# Mutating a minibinder against a Megasphaera helix-turn-helix protein

The starting design was a 94-residue helical minibinder that sat with its second and fourth helices against a helix-turn-helix domain-containing protein from Megasphaera. The target sequence used here may be just one domain of that protein.

Target: MGRKKRVPLNPWETAYTTREDGHYIRLGDSFLESKAVQGLNHATFRVLIQMIKACAGKKEFTFSRPYYTQKCGLQNRTVIRAVDELEEKGFIKVVHEKYSRTGNKYAWSNDWKGRK

Starting design: SSEVDRRLDEIERLLRAGEAEEAMHRLSGLIERLADDPEAARANHELLARRSRELAALMSPETREMAGYIFVFFADESGNPEQAAAYRRELLGQ

Modelled complex:
Amino acid sequence: MGRKKRVPLNPWETAYTTREDGHYIRLGDSFLESKAVQGLNHATFRVLIQMIKACAGKKEFTFSRPYYTQKCGLQNRTVIRAVDELEEKGFIKVVHEKYSRTGNKYAWSNDWKGRK
Amino acid sequence: SSEVDRRLDEIERLLRAGEAEEAMHRLSGLIERLADDPEAARANHELLARRSRELAALMSPETREMAGYIFVFFADESGNPEQAAAYRRELLGQ
Repeated sequence: MGRKKRVPLNPWETAYTTREDGHYIRLGDSFLESKAVQGLNHATFRVLIQMIKACAGKKEFTFSRPYYTQKCGLQNRTVIRAVDELEEKGFIKVVHEKYSRTGNKYAWSNDWKGRK
Repeated sequence: SSEVDRRLDEIERLLRAGEAEEAMHRLSGLIERLADDPEAARANHELLARRSRELAALMSPETREMAGYIFVFFADESGNPEQAAAYRRELLGQ
């Protein structure tokens, strides 16, 4: 089976990672193809991806409603519901509670893997 | 107000001490509380604009990005699109 001829790439097919682009994340098939991830509300998935990116591999992070509302381009209520869904479905767990959800510290959890 | 100014002073102290994560945690909580109270938001918008520049001078690029979105949030929730645009330009380079 021979190689296909190269065609010019479309502008959106040129994948650069530069300092201006910041960090990128790797998402495996076990994550992307899972029923748990595929069953997430679409806004929740958007929040999840931004959280994974912002955490830069750390095991724990502090939730900031102002930050994720602006970063995700979602309404405040939608961001709060997204965090609740992530916790309910086992993607994150509370490890240090504060006065408001913005003050909560979360840890990544693999509990979603043992669910449908 | 003197209470808001005092909380901003504590955030500044944390930034100078290299405690950026705690500083952003406290900034986020303060901003969320002020944005949820229209009278407090109106009373403090100029103080926040001035102090945001002072605090940003102490921030790494990564910390400034987070703070910038937090301040944009405040301006948007306060119905101040001109201030939101100013925060985007000054803190986020947008």

Nothing was measured at the bench; all structures and outcomes below are computed predictions.

Binder helix 4 supplied most of the packing. Its Met66, Tyr69, Ile70, Val72 and Phe73 covered a helical patch of the target made of Pro66, Tyr67, Thr69, Gln70, Lys71 and Asn76. Binder Glu65 formed a salt bridge with target Lys71, while binder Asp76 and Arg88 (the latter on helix 5) both hydrogen-bonded to target Gln70.

Binder helix 2 made more polar contacts. Its Ser28 hydrogen-bonded to target Ser64, and its Glu32 formed a salt bridge with target Arg65 and a hydrogen bond with target Thr102. Binder His25 rested against target Thr62, Lys98 and Gly103.

Every mutation below was in the binder, and each design was compared with the current lead, meaning the best design up to that point.

## Design 1: A57R+D76N

A57R+D76N probably improved binding, going by the prediction. Binder position 57, on helix 3, had no lasting contact with the target as either alanine or arginine. On helix 4, the new Asn76 kept the hydrogen bond that aspartate had made to target Gln70, while binder Arg88 lost its bond to that residue.

An amide can both donate and accept hydrogen bonds, which makes asparagine a reasonable partner for glutamine. Both mutations also made the binder less negative. Neither was tested alone, though, and the contacts did not explain the gain. This design became the current lead.

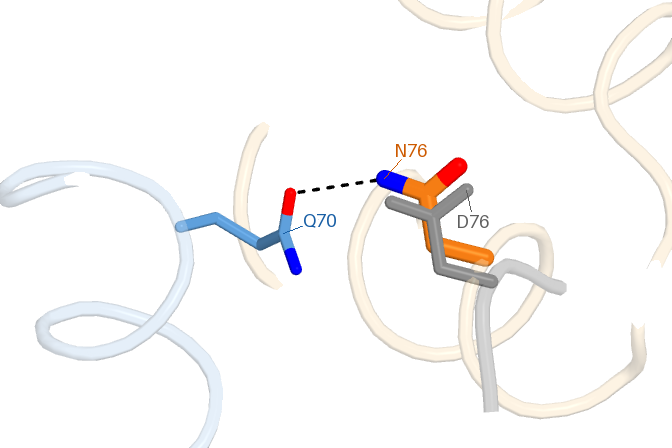
D76N beside target Gln70, with the old side chain in gray, the new one in orange and the target residue in blue. Throughout, dashed lines are the polar contacts of just the one model drawn; the text counts only contacts that most of the models share.

## Design 2: H25F

H25F: no real change in predicted binding. In the lead, binder His25 lay against target Thr62 and hydrogen-bonded to target Thr102. Phenylalanine kept the first contact, gave up the hydrogen bond and reached target Asn104 and Lys105. Nearby, binder Glu22 gained a salt bridge to target Lys105, and binder Glu21 and Ser28 settled against target Thr62 and Ser64, respectively.

The new contacts may simply have offset the lost bond. Touching more of the target did not make a better design, and the mutation was dropped.

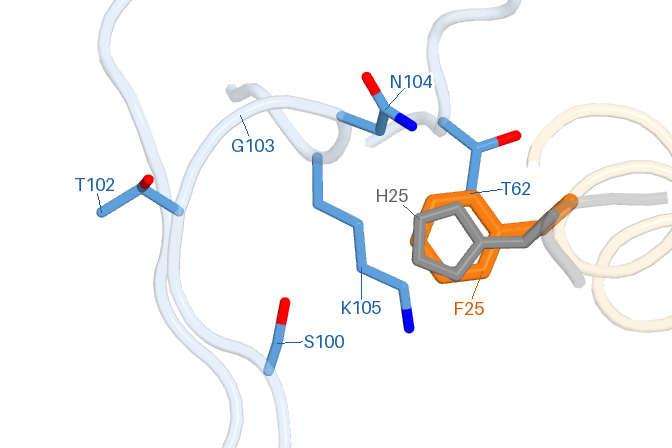
H25F with target Thr62, Ser100, Thr102, Gly103, Asn104 and Lys105.

## Design 3: S28F

With S28F introduced, the predicted verdict for binding was severe impairment. Binder Ser28 had hydrogen-bonded to target Ser64, whereas the mutant could not be placed reliably on the target, so there were no new contacts to read. Phenylalanine has no hydroxyl and needs far more room, which suggested that this site suited a small polar side chain. The lead kept its serine.

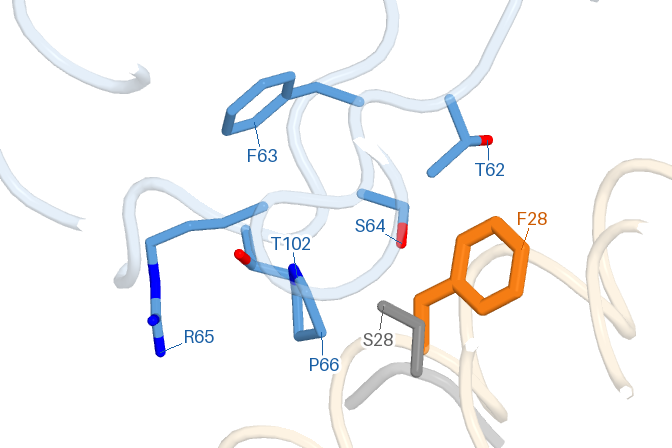
S28F with target Thr62, Phe63, Ser64, Arg65, Pro66 and Thr102.

## Design 4: V72I

Introducing V72I raised the binder's predicted affinity for the target. Both valine and isoleucine at this helix 4 position leaned on target Gln70, and the extra carbon may have fitted the glutamine side chain more snugly.

Contacts also appeared over on helix 2: binder Glu32 gained hydrogen bonds to target Ser100 and Thr102, and binder Asp36 gained a salt bridge to target Arg65. Some of the benefit could therefore have come from a small adjustment in how the binder sat. V72I was carried forward.

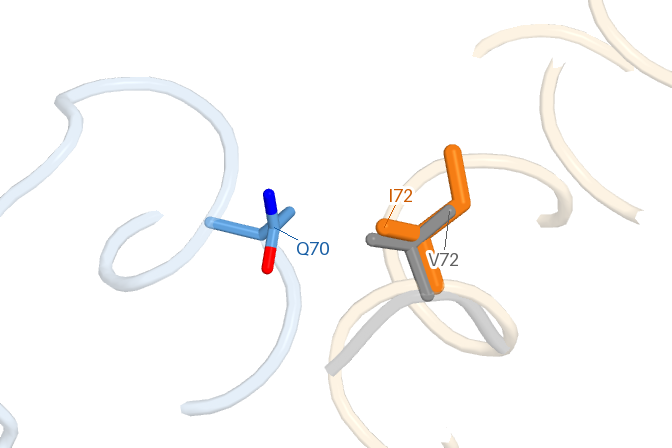
V72I next to target Gln70.

## Design 5: S28E

S28E probably impaired binding, and by a large predicted margin. The lead's hydrogen bond from binder Ser28 to target Ser64 gave way to a complex with no trustworthy arrangement. A negative charge might look attractive near target Arg65, but glutamate is much longer than serine, normally cannot donate a hydrogen bond and is costly to bury. Any of these could have mattered. The lead was unchanged.

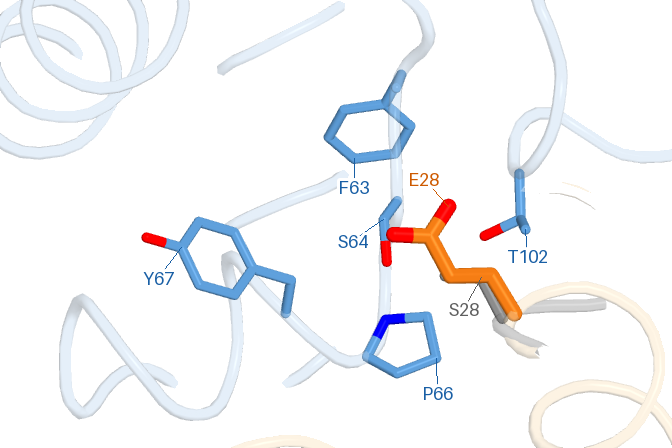
S28E laid onto the earlier design's pose, with target Phe63, Ser64, Pro66, Tyr67 and Thr102.

## Design 6: H25F+Y69F

H25F+Y69F: a worse binder in the prediction. Binder Phe25 kept histidine's contact with target Thr62 and added target Gly103. On helix 4, Phe69 covered target Tyr67, Gln70 and Lys71 just as tyrosine had. Elsewhere, binder Ser28 gained packing against target Ser64, but binder Glu32 lost its hydrogen bonds to target Ser100 and Thr102, along with its packing against the latter.

That looser hold on the target loop was a plausible cause. H25F had been neutral alone, but on an earlier lead, so the loss could not be pinned on Y69F. Neither mutation was kept.

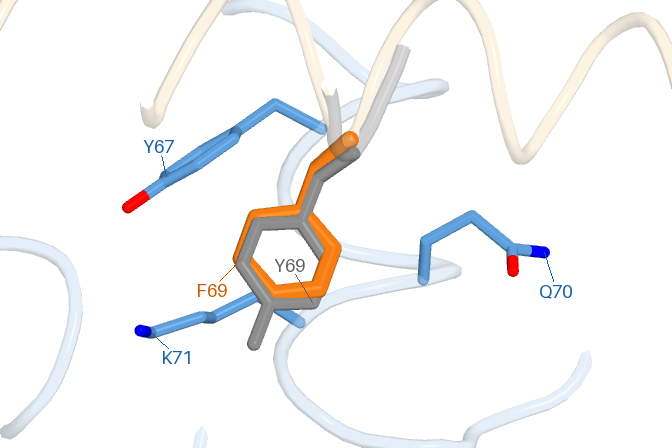
Y69F with target Tyr67, Gln70 and Lys71.

## Design 7: S28G+I70L

When S28G+I70L went in, the computed verdict was a large loss of binding, and no dependable pose emerged. Glycine removed the binder hydroxyl that had bonded to target Ser64, and it also tends to destabilize helices. Leucine changed the branching of a helix 4 side chain that had fitted against target Pro66 and Tyr67.

The result was consistent with a need for serine at binder position 28, although I70L may have contributed. The current lead stood.

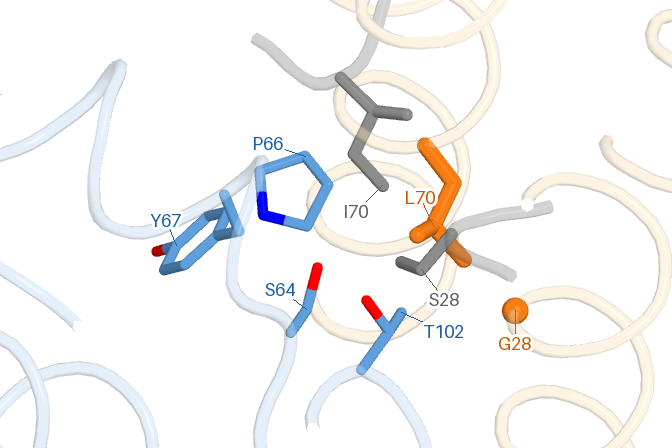
I70L and S28G with target Ser64, Pro66, Tyr67 and Thr102.

## Design 8: S28E+N44D+S52A

Introducing S28E+N44D+S52A sharply lowered the expected affinity, and the binder again had no convincing position on the target. Binder Asn44 and Ser52, both on helix 3, had made no stable target contact, whereas binder Ser28 had bonded to target Ser64. S28E alone had already done similar damage to this lead, so it was enough to account for the result. Little could be learned about the other two mutations, and all three were discarded.

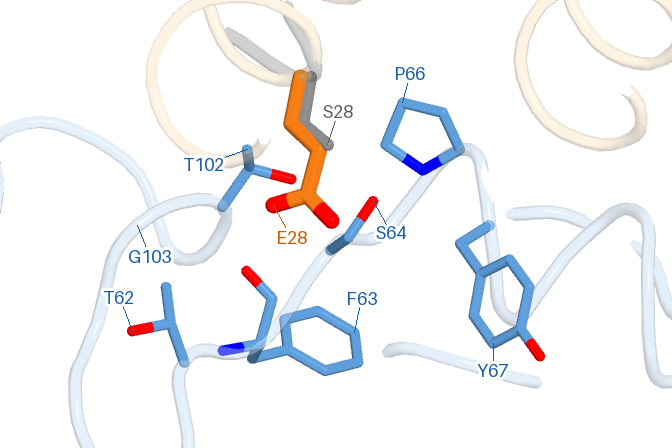
S28E superimposed on the earlier design's pose, with target residues including Thr62, Ser64, Pro66 and Thr102.

## Design 9: H25T+G29Y+D36E

H25T+G29Y+D36E probably strengthened binding, according to the prediction. All three mutations lay on binder helix 2. Its Gly29 had only grazed target Thr102, but tyrosine packed against that loop residue and hydrogen-bonded to its backbone. The other two positions loosened: binder Thr25 merely brushed target Thr62, Thr102 and Gly103, and binder Glu36 hardly reached target Arg65, where aspartate had made a salt bridge.

Binder Glu21 gained packing and a hydrogen bond with target Thr62, and binder Ser28 came against target Pro66. Hydrogen bonds from binder Glu32 to target Ser100 and from binder Glu77 to target Asn76 disappeared.

G29Y was the tempting explanation, since it gripped the loop and replaced a glycine within a helix, but no design isolated it. All three mutations entered the lead.

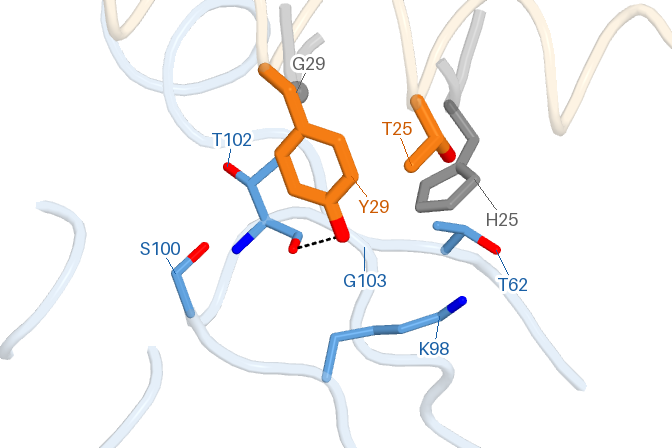
H25T and G29Y with target Thr62, Lys98, Ser100, Thr102 and Gly103.

## Design 10: Y29R+I31R+E32Q

Y29R+I31R+E32Q: a far worse predicted binder, with no reliable placement. In the lead, binder Tyr29 had held target Thr102, binder Ile31 had skimmed target Pro66, and binder Glu32 had linked target Arg65 and Thr102.

The mutations added two positive charges and removed a negative one, facing a surface that carried target Arg65 and Lys98. Repulsion and loss of the salt bridge were likely causes, although their shares could not be separated. None of the three was retained.

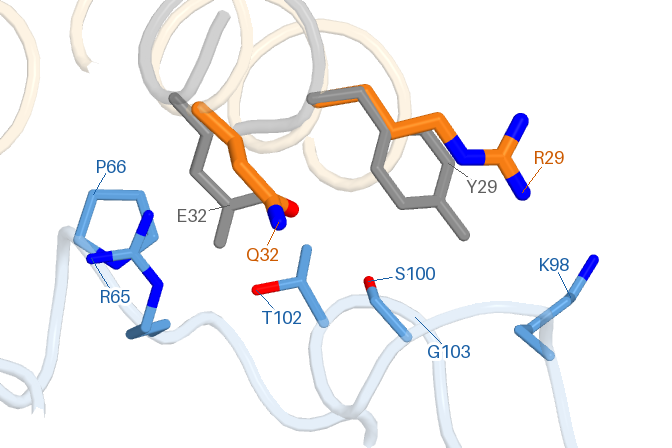
E32Q and Y29R laid onto the earlier design's pose, with target Arg65, Pro66, Lys98, Ser100, Thr102 and Gly103.

## Design 11: F73N

With F73N in place, the modelled verdict was much weaker binding. Binder Phe73, on helix 4, had spanned target Pro66, Thr69, Gln70 and Asn76, while asparagine held no consistent contact. The whole binder shifted, its Glu32 leaving target Pro66 and its Glu65 losing a hydrogen bond to target Tyr67.

The broad nonpolar ring apparently anchored the binder on this patch in a way that a short amide could not. Phe73 stayed in the lead.

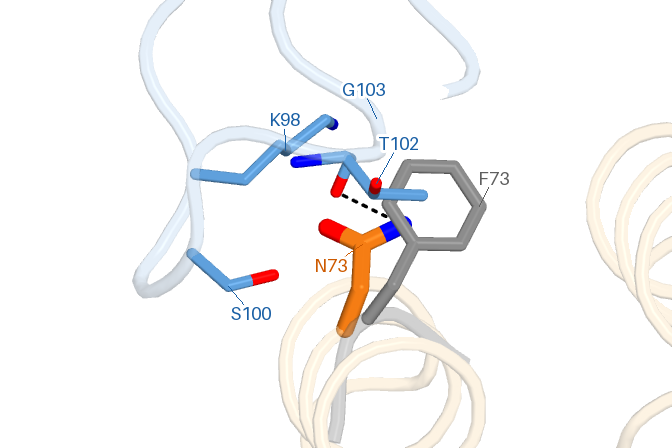
F73N with the old binder laid onto the new pose, alongside target Lys98, Ser100, Thr102 and Gly103.

## Design 12: Y29Q+E62W

Introducing Y29Q+E62W greatly reduced the computed affinity. Binder Gln29 still bonded to the backbone of target Thr102, but its packing moved to target Ser100. On binder helix 4, Glu62 had lightly touched target Ala54 and Lys58, and tryptophan instead lay against target His23 and Ala56.

Binder Thr25 took over from Glu21 in hydrogen bonding to target Thr62, and binder Glu32 lost both its bond and its packing with target Thr102. Poorer coverage of that threonine may have hurt, but so may the bulky tryptophan. The pair was dropped.

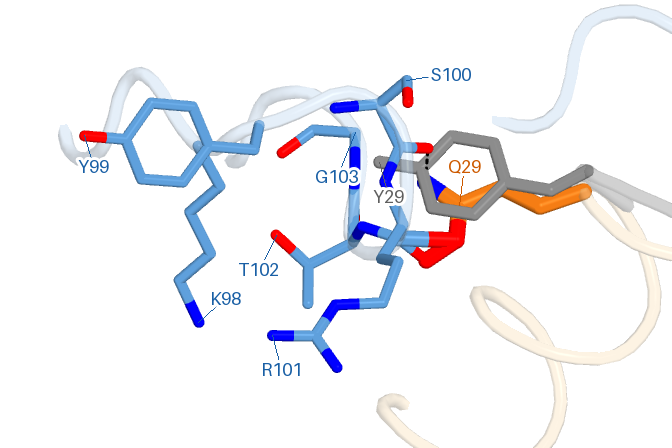
Y29Q with the target stretch from Lys98 to Gly103.

## Design 13: E32W

E32W probably weakened binding a great deal, judging by the prediction. Tryptophan still rested on target Arg65 and Pro66, and it reached target Asn76. However, it lost glutamate's salt bridge to target Arg65 and its contacts with target Thr102. This part of the target seemed to need a carboxylate between those two residues, and a larger surface was no substitute. The lead kept Glu32.

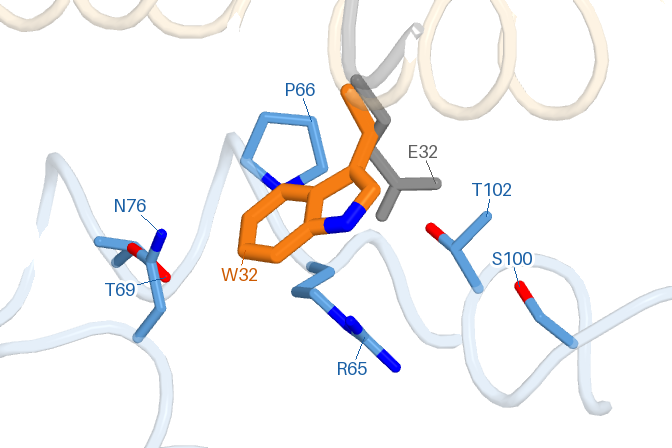
E32W with target Arg65, Pro66, Thr69, Asn76, Ser100 and Thr102.

## Design 14: Y69V

Y69V: essentially the same predicted binding. Although much smaller than tyrosine, valine at this helix 4 position still contacted target Tyr67, Gln70 and Lys71. Neither the ring nor the hydroxyl appeared essential, which also argued against blaming design 6 simply on the missing hydroxyl. With no gain, the lead retained Tyr69.

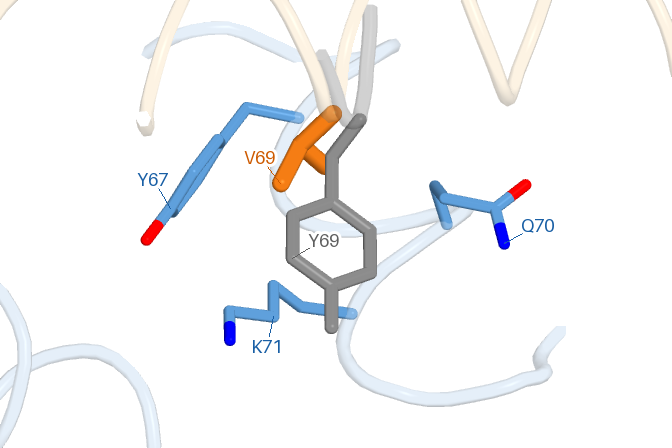
Y69V with target Tyr67, Gln70 and Lys71.

## Design 15: Y29K+E32K+F73P

Once Y29K+E32K+F73P was introduced, the predicted verdict was heavy impairment, with no credible bound arrangement. One lysine replaced the binder tyrosine that had held target Thr102, and the other reversed the charge facing target Arg65. Proline removed the ring that had covered target Pro66 and its neighbors, and it may have distorted helix 4. Each was a plausible cause, so the blame could not be divided. The lead did not change.

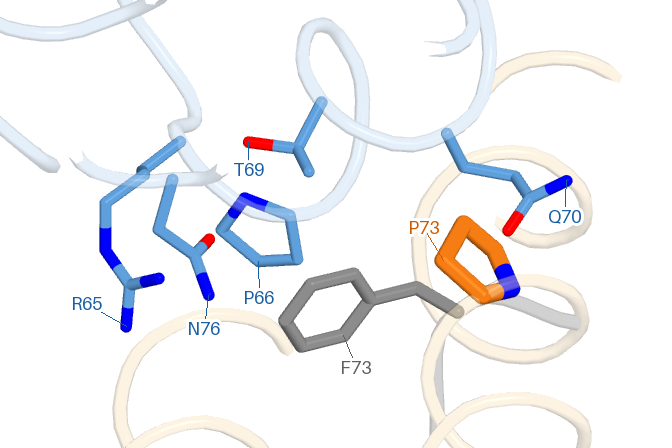
F73P overlaid on the earlier design's pose, with target Arg65, Pro66, Thr69, Gln70 and Asn76.

## Design 16: E21D

Introducing E21D left the expected affinity about where it was. Binder Glu21, on helix 2, had both packed against target Thr62 and hydrogen-bonded to it. Aspartate, one carbon shorter, kept only the bond, suggesting that the packing contributed little. The mutation was not adopted.

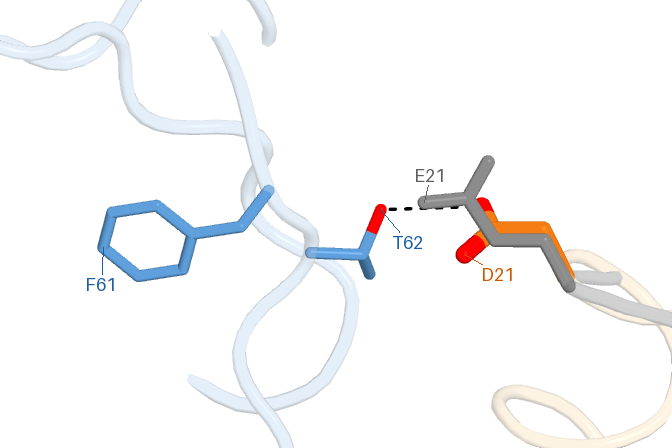
E21D with target Phe61 and Thr62.

## The final design and what the target wanted

The best design overall was design 9, which carried H25T+G29Y+D36E+A57R+V72I+D76N. It was predicted to bind far better than the starting design, and its interface was modelled with confidence.

Final design: SSEVDRRLDEIERLLRAGEAEEAMTRLSYLIERLAEDPEAARANHELLARRSRELARLMSPETREMAGYIFIFFANESGNPEQAAAYRRELLGQ

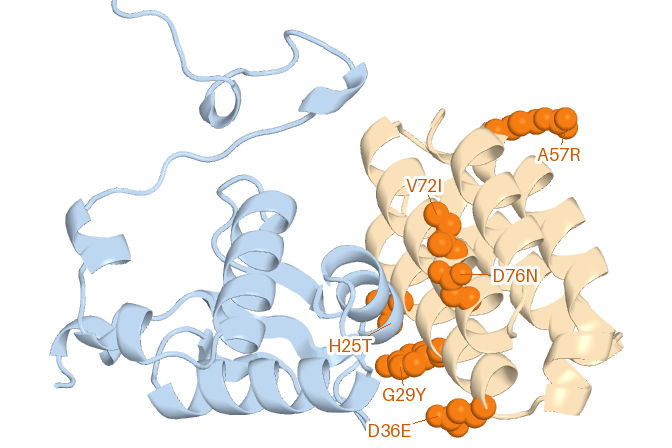
The whole final complex, with the target in pale blue, the binder in pale orange and the side chains that differ from the start as orange spheres.

On binder helix 4, the predictions favored a largely nonpolar face over target Pro66, Tyr67 and Gln70. Binder Phe73 was the apparent anchor, supported by Met66 and Ile70, and isoleucine did better than valine at position 72. Position 69 accepted either tyrosine or valine. At the edges, the best design paired binder Glu65 with target Tyr67 and Lys71, and binder Asn76 with target Gln70, although neither position was tested alone.

On binder helix 2, they favored well-matched polar groups: a small serine at 28 for target Ser64, and a glutamate at 32 for target Arg65 and Thr102. Tyrosine at 29, against the target's Thr102 loop, belonged to the best combination, though it was only ever changed alongside other residues. Binder positions 21 and 25 were more forgiving.

The predictions argued against replacing binder Ser28, trading the charge of Glu32 for bulk, or swapping Phe73 for a small polar residue. Designs that put positive charges on helix 2 opposite target Arg65 and Lys98 also fared badly, as did those that brought glycine or proline into the contact helices, although each of these carried several mutations.